# A minibinder against a Knr4/Smi1-like domain-containing protein

The binder covered a patch of hydrophobic strand residues, bordered by acidic loops, on a Knr4/Smi1-like domain-containing protein from a Gammaproteobacteria bacterium. All structures and outcomes here were computed, and none was confirmed by experiment.

Target sequence: MARPPVDEAEIERLRKQARKYSGCELPDELLEMLRNGEDGINSAVSPGFRLWSIEELTRGKDHAIEIDGFLMFASDDTGSTWGINAVTGEVLVFAPTAVFTSVAPSFAAFRAQLCC

Starting minibinder, 86 residues: SPPGRWNFLDYIEMLDAGNADEATLRYIVAFLVKALPPERLRSMSEEELVEMFMDQLIRMAPSVARNPELERELRRIMREVIREVR

Co-folded model of the target and the binder:
């Protein structure tokens, strides 16, 4: 069964929630990935890396985007949480050691790395 | 080892279920404090920060609002972590 098309009303709800709770502008490149069905497992990024679906971002993981200053968008098998710094737009990983480390200067740069 | 390690949202589920140990509470709180824009962390009082972080946690883990002992422990840990990071 093909995946249902992404509901644009849910995109707008996600945008509003990201601004309200995380203080973050939702990157156009992340929205493009969600619209294209590019969410899900991508172990080439990191073991067990999973870009969260729009459902997981809005409904399936209650309040996943509610961390002030950081918009979460993915997880992996190392126990890390991937997200966007709301102030700088930088993509960071919060490791099991409770330390943020930098992945890319923007989501656009992060997405470009996936294409390589 | 078992597949996958616990990510932040798994720890929030443990918190909401009443199953979070002190190490888990400290990890959750460290995430909240370190994620906060540094300007806000520096400009807000410790009391304001604690109330803000408690509100965030209760929205993600509503059962916290029904557990006064856990609330007290979370507030203690928040003050400790805020002082360490600031």
């Amino acid at each position: 069964m093909a995946r249902p098309p992404v509901d644009e009303a849910e995109i707008e709800r996600l945008r509003k929630q990201a601004r309200k709770y995380s203080g973050c502008e939702l990157p156009d490149e992340l929205l493009e990935m969600l619209r294209n069905g590019e969410d899900g497992i991508n172990s080439a990024v990191s073991p067990g890396f999973r870009l969260w679906s729009i459902e997981e971002l809005t409904r399936g993981k209650d309040h996943a985007i509610e961390i002030d200053g950081f918009l979460m968008f993915a997880s992996d098998d190392t126990g890390s949480t991937w997200g966007i710094n709301a102030v700088t737009g930088e993509v960071l990983v919060f490791a099991p050691t409770a330390v943020f480390t930098s992945v890319a200067p923007s989501f656009a740069a992060f997405r470009a790395q996936l294409c390589c | 080892s078992p597949p996958g390690r616990w990510n932040f949202l798994d720890y929030i589920e443990m918190l909401d279920a009443g199953n979070a140990d002190e190490a888990t509470l400290r990890y959750i709180v460290a995430f909240l404090v370190k994620a906060l824009p540094p300007e806000r962390l520096r400009s807000m009082s410790e009391e304001e920060l604690v109330e803000m972080f408690m509100d965030q946690l209760i929205r993600m883990a509503p059962s916290v609002a029904r557990n006064p002992e856990l609330e007290r422990e979370l507030r203690r840990i928040m003050r400790e972590v805020i002082r360490e990071v600031r």

Binder helix 2 supplied the centre of the starting interface, with F31 among target I67, F70, M72, T81 and F94. The binder's N-terminal loop ran beside target S75, D77 and T78, while binder R40 and R59 formed salt bridges with target D68 and E66, respectively. Each mutant was made from, and compared with, the best design so far, called the working design.

## Helix 2 and the target surface around P96

For the R5K/Y27M mutant, predicted binding strength shrank sharply. Binder Y27 had rested against target F94, A95, P96 and A98 and hydrogen-bonded to the A95 backbone, while binder R5 had paired backbone to backbone with target D77. The mutant could not be placed reliably, so its contacts offered no explanation.

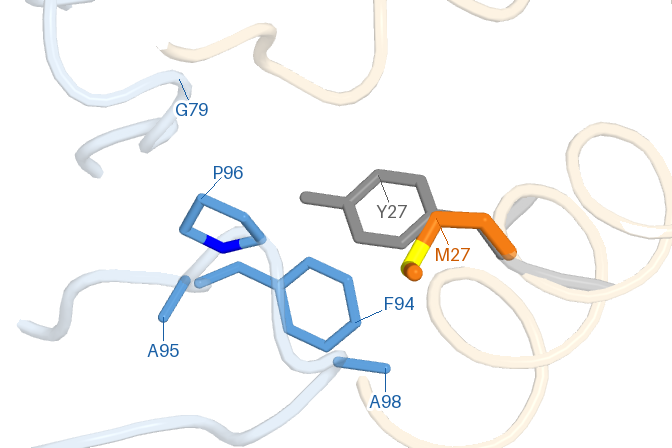
Y27M laid onto the earlier pose near target F94, A95, P96 and A98, with the old side chain gray, the new one orange and target residues blue. These views use one predicted model apiece and draw its polar contacts as dashes; the text counts only contacts that most of the models share.

Y27H/A35V was predicted to bind far more weakly than the working design. The smaller ring of binder H27 kept target F94 and P96 but lost A98 and the A95 hydrogen bond. Binder V35 added target F70 to its contact with F100, yet neighbouring binder L36 and P37 left target D68 and G69. Either reduced ring coverage or crowding by the branched valine could have contributed.

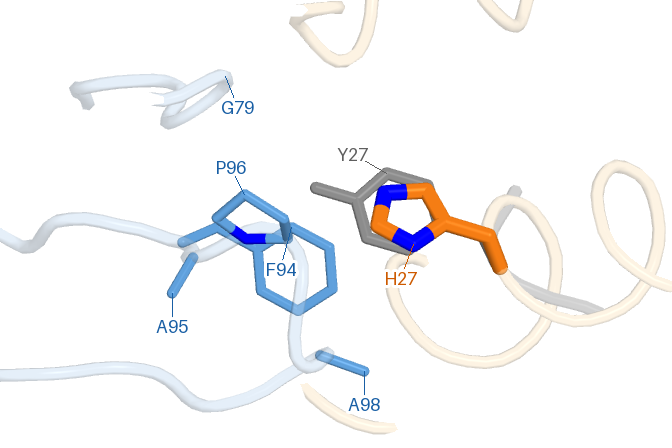
Y27H beside target F94, A95, P96 and A98.

Against the working design, Y27S/M52L lost heavily on predicted affinity. The binder adopted a different pose, in which its S27 only grazed target I67 and its residue 52 moved from the fringe of target D68 to that of P96. Serine cannot cover the surface that a ring does, so an anchor had probably gone.

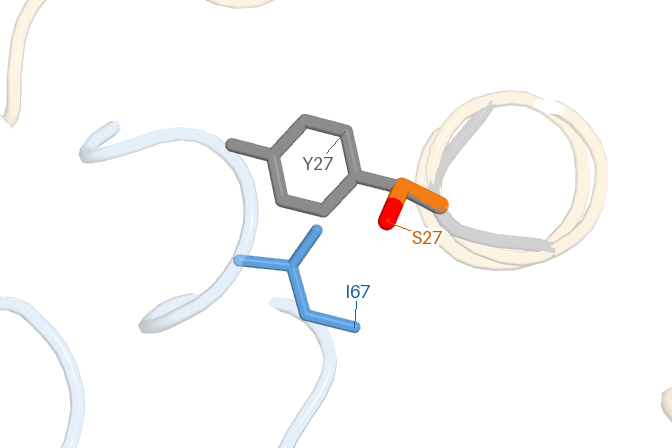
Y27S near target I67, with the old binder laid onto the new pose.

## The flanking loops and the end of helix 2

On this prediction, L9Y/L36Y would make binding much weaker. Binder Y9 kept target W52 and also reached target R59 and I65, while binder Y36 stayed against target D68. Elsewhere, binder Y27 lost target A95 and A98, suggesting that extra bulk at the edges disturbed the seating of helix 2.

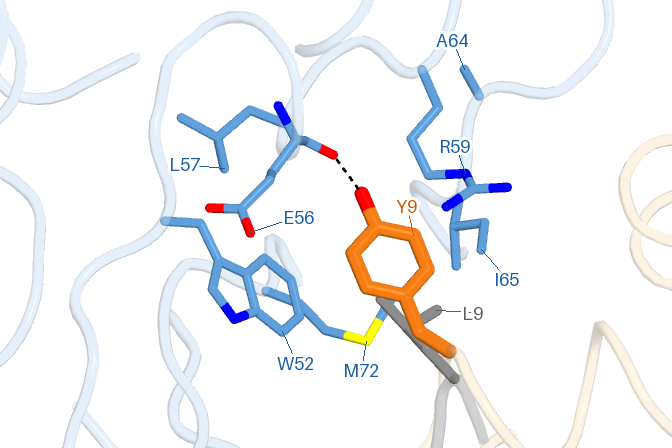
L9Y among target W52, R59, I65 and their neighbours.

With P3S/K34Q/R40K, modelled binding strength fell steeply. Locally, the changes looked harmless: binder S3 gained a hydrogen bond to target D77, binder Q34 preserved the lysine's contacts with target A98 and F100, and binder K40 retained the salt bridge to target D68. However, binder Y27 and L36 lost target A95 and D68, respectively, so the cost may have been indirect.

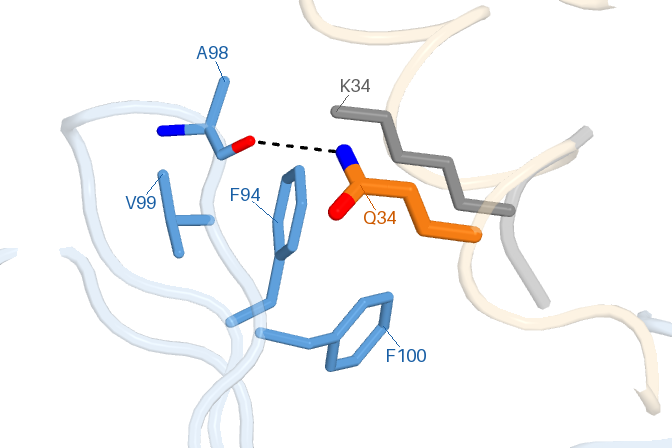
K34Q beside target F94, A98, V99 and F100.

R5K/K34Q was computed to bind far more weakly than the working design. Binder K5 kept target D77 and T78, and binder Q34 again held the backbone of target A98 and the side of F100. The same binder Y27 and L36 contacts disappeared as in the previous mutant. That cast suspicion on the shared K34Q, although it was never tested alone.

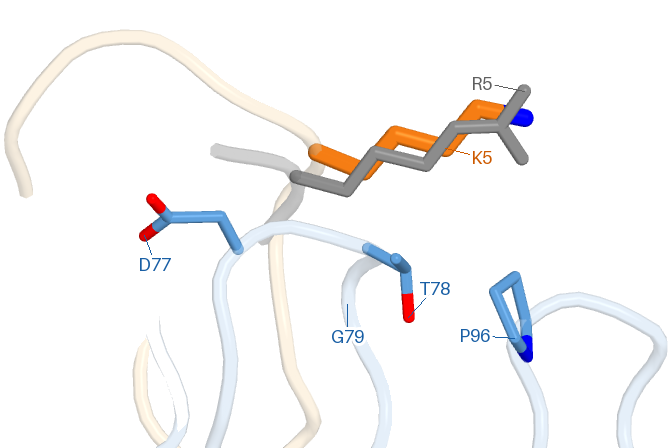
R5K beside target D77, T78 and G79.

K34I/A35S lost to the working design by a wide margin on predicted affinity. Binder K34 and A35 had both leaned on target F100, and isoleucine cannot reproduce the lysine's side-chain hydrogen bond. Both replacements also favor helices less than the originals, but without a dependable pose these explanations remained conjecture.

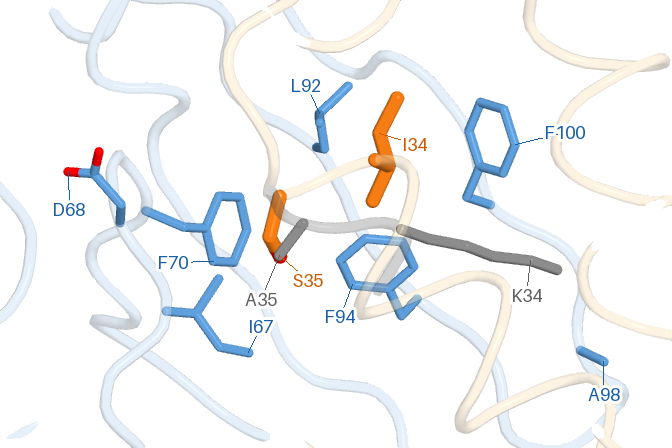
K34I and A35S with target F70, F94, A98 and F100.

## The N-terminal loop and helices 1 and 2

The prediction for R5G/L9P was stronger binding. Binder G5 gave up the arginine's contact with target T78 and only brushed D77 and G79, while binder P9 kept target W52 and added D62. Between them, binder N7 gained contact with target G79 and hydrogen bonds to the D76 and S80 backbones. A flexible glycine and a rigid proline near the start of helix 1 may together have settled the loop. Both mutations entered the working design.

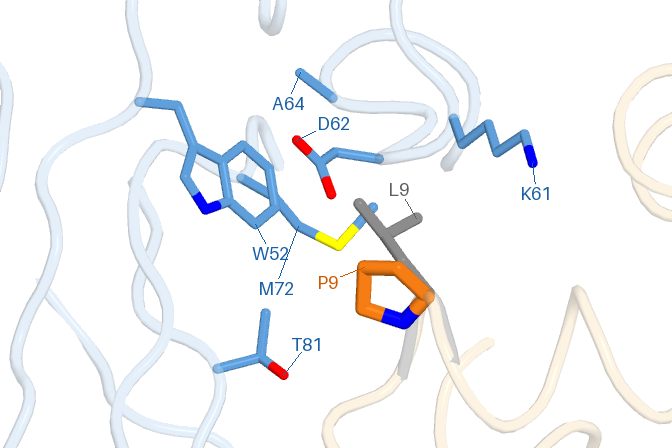
L9P beside target W52, K61 and D62.

For P9A/Y27A/K34Q, expected binding strength dropped greatly. In a different pose, binder A9 had no stable partner, binder A27 merely skimmed target I65, E66 and I67, and binder Q34 moved to target M72. As with serine, a small residue at position 27 accompanied a rearranged interface, though the other mutations could have shared responsibility.

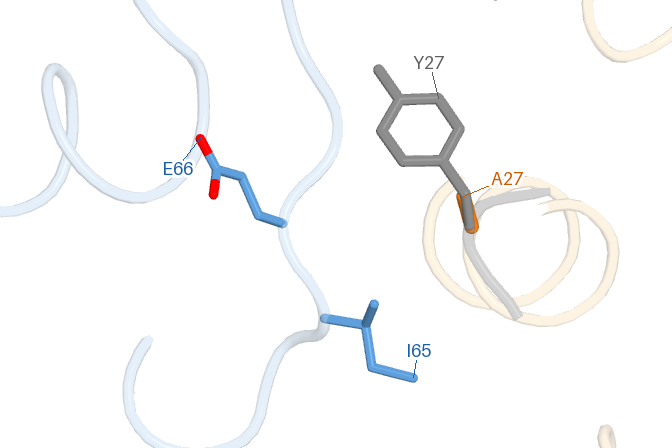
Y27A near target I65 and E66, with the old binder laid onto the new pose.

L32V/K34Y was modelled as binding much more weakly than the working design. The shorter binder V32 scarcely reached target I67, and binder Y34 kept target F100 but lost the hydrogen bond to A98. The recently gained hydrogen bonds of binder N7 also vanished, suggesting that changes on helix 2 were felt across the interface.

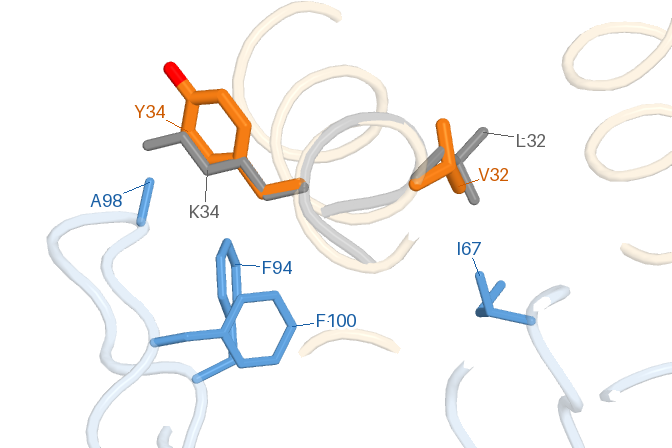
K34Y and L32V beside target I67, F94, A98 and F100.

Against the working design, I12V/L36E lost substantially on computed affinity. Shortening binder I12 removed its contact with target H63. Binder E36 hardly met target D68, where leucine had rested, plausibly because the two carboxylates repelled each other. Binder N7, F8 and P9 also shed contacts.

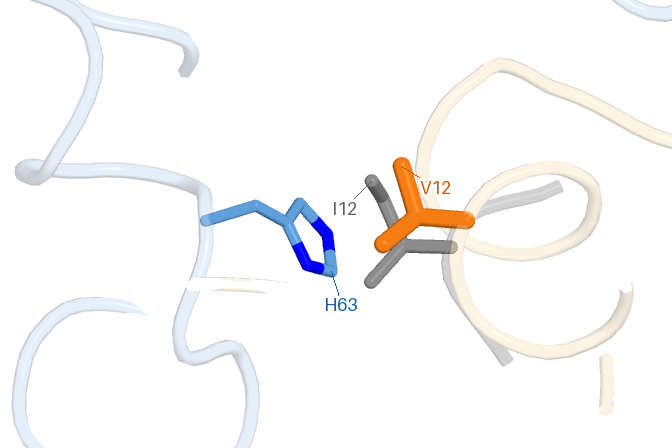
I12V beside target H63.

## The target's acidic loops and the P96 surface

On this prediction, W6L/Y27F/M52H would make binding stronger. Binder H52 lay against target D68 and hydrogen-bonded to it, where methionine had made only glancing contact. Binder F27 retained target F94, P96 and A98 without the A95 hydrogen bond, and binder residue 6 stayed peripheral near target G79. A polar partner for the aspartate was a plausible source of the gain, but no mutant isolated it. All three mutations were carried forward.

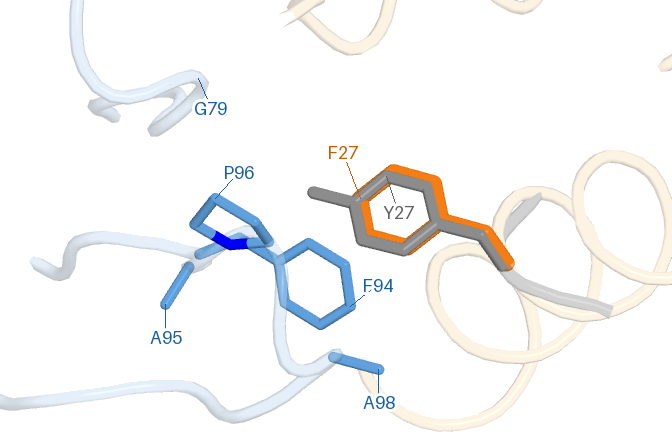
Y27F beside target F94, A95, P96 and A98.

For F27M/A30S/R59Q, predicted binding strength shrank. Binder M27 only skirted target F94 and P96, and binder S30 remained as marginal as the alanine. Binder Q59 kept target Y21 but exchanged the E66 salt bridge for a hydrogen bond to the A64 backbone. Losing the flat ring, the charge pair or both could have accounted for the decline.

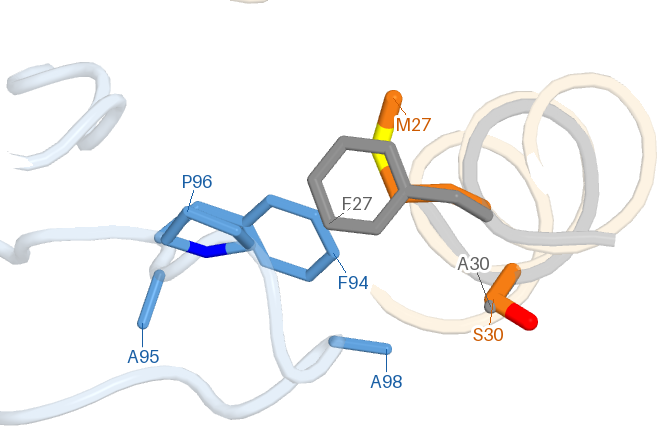
F27M and A30S beside target F94, A95, P96 and A98.

L6H/I12N was expected to bind more weakly than the working design. The pose shifted, leaving binder H6 loosely near target S75 and D76, while binder N12 lost target H63 and only brushed D62. Binder N7 let go of target S75, D76 and G79. Together with the earlier valine, this suggested that position 12 benefited from isoleucine's full hydrophobic reach.

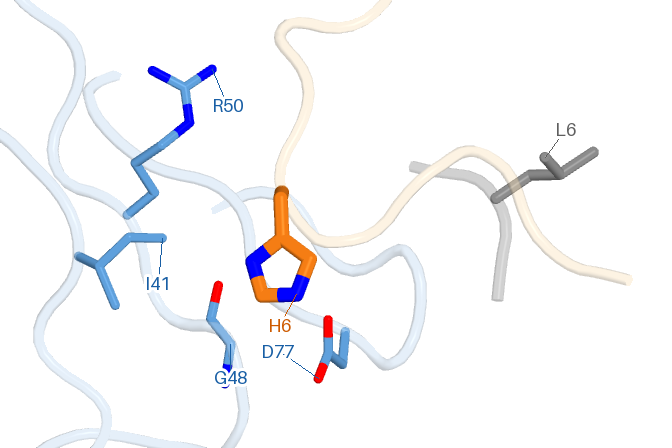
L6H with target I41, G48, R50 and D77, the old binder laid onto the new pose.

Against the working design, F27Y/R40K won on predicted affinity. The restored hydroxyl of binder Y27 recovered the hydrogen bond to the target A95 backbone, and binder K40 lay against target D68 while maintaining the salt bridge. Binder F8 and F31 regained target T81 and I67, respectively. Both mutations were kept. R40K had earlier appeared in a much poorer mutant, which showed how little a combined result says about any one of its parts.

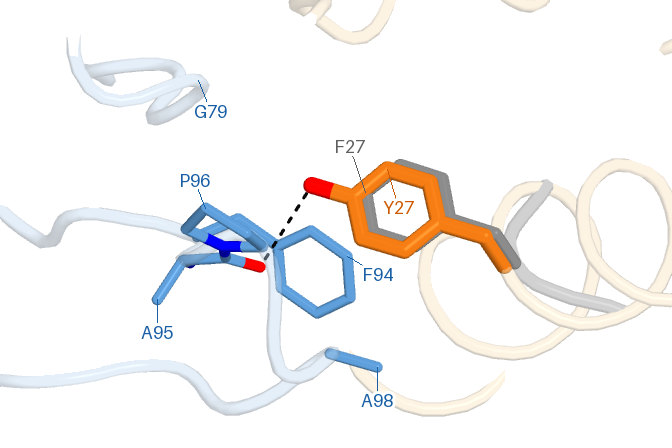
F27Y beside target F94, A95, P96 and A98.

## The hydrophobic centre

As modelled, A35L/M60Q would make binding weaker. Binder L35 reached target F70 as well as F100, and binder Q60 traded target H63 for I65 and a hydrogen bond to the E66 backbone. Meanwhile, binder G5 and N7 lost hydrogen bonds to target D77 and D76. The local gains may have come at the expense of the loop's fit.

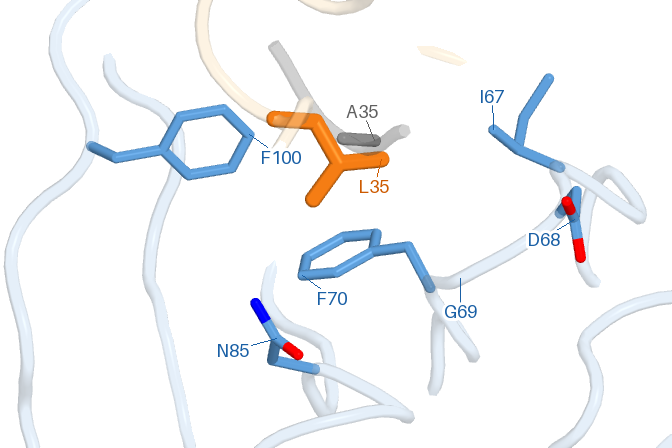
A35L among target I67, D68, F70 and F100.

For F31Y/A35H, computed binding strength fell sharply. Binder Y31 hydrogen-bonded to target T81 but lost F70 and F100, which the larger binder H35 now contacted along with target I67 and F94. Binder N7 lost its hydrogen bonds to the target backbone. Added bulk and polarity probably suited this closely fitted, greasy centre poorly.

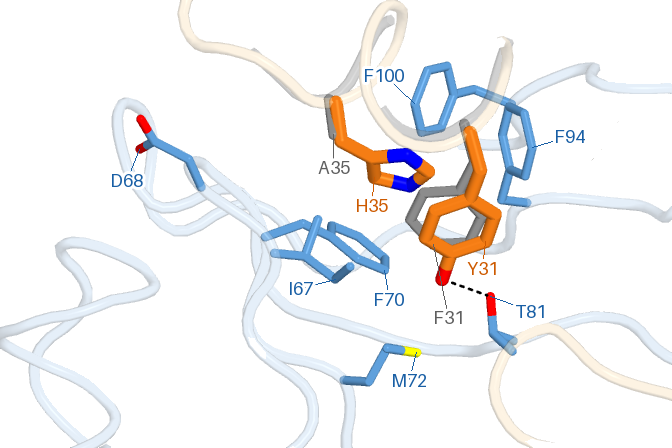
F31Y and A35H among target I67, F70, M72, T81, F94 and F100.

## The whole interface

The best design overall came from the F27Y/R40K mutant and differed from the start by R5G/W6L/L9P/R40K/M52H, with position 27 back at tyrosine. It was predicted to bind far better than the starting design, and its interface was modelled with confidence.

Final sequence: SPPGGLNFPDYIEMLDAGNADEATLRYIVAFLVKALPPEKLRSMSEEELVEHFMDQLIRMAPSVARNPELERELRRIMREVIREVR

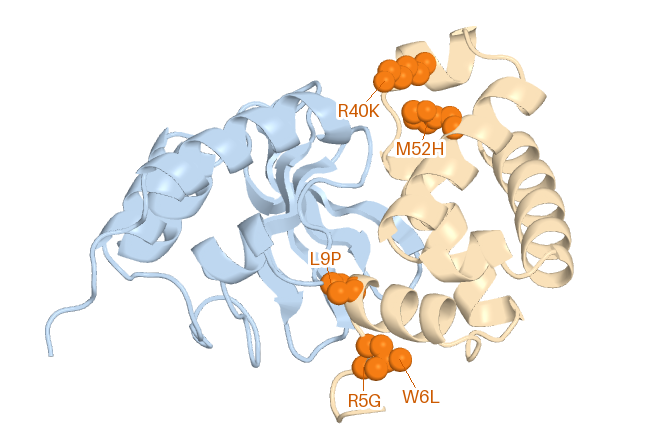
The final complex, with the target pale blue, the binder pale orange and side chains that differ from the start as orange spheres.

The predictions favored an aromatic core on binder helix 2: phenylalanine at 31 against target I67, F70, M72, F94 and F100, and tyrosine or phenylalanine at 27 over target F94, P96 and A98, with tyrosine adding a backbone hydrogen bond. Around that core they favored binder L32, K34 and a small A35. Every mutant that altered position 34 or 35 fared worse, although each carried another change.

At the target's acidic edge, the preferred binder offered lysine at 40 and histidine at 52 to target D68, and arginine at 59 to target E66, with nonpolar binder L36 and M60 alongside. Near the binder's N-terminus, G5 and P9 framed a hydrogen-bonding N7, supported by hydrophobic F8 and I12.

The predictions argued against small, flexible or histidine side chains at binder position 27, polar bulk at 31 and 35, and an acid facing target D68. They also tended to disfavor larger side chains that gained local contacts while binder N7 or Y27 lost its hold.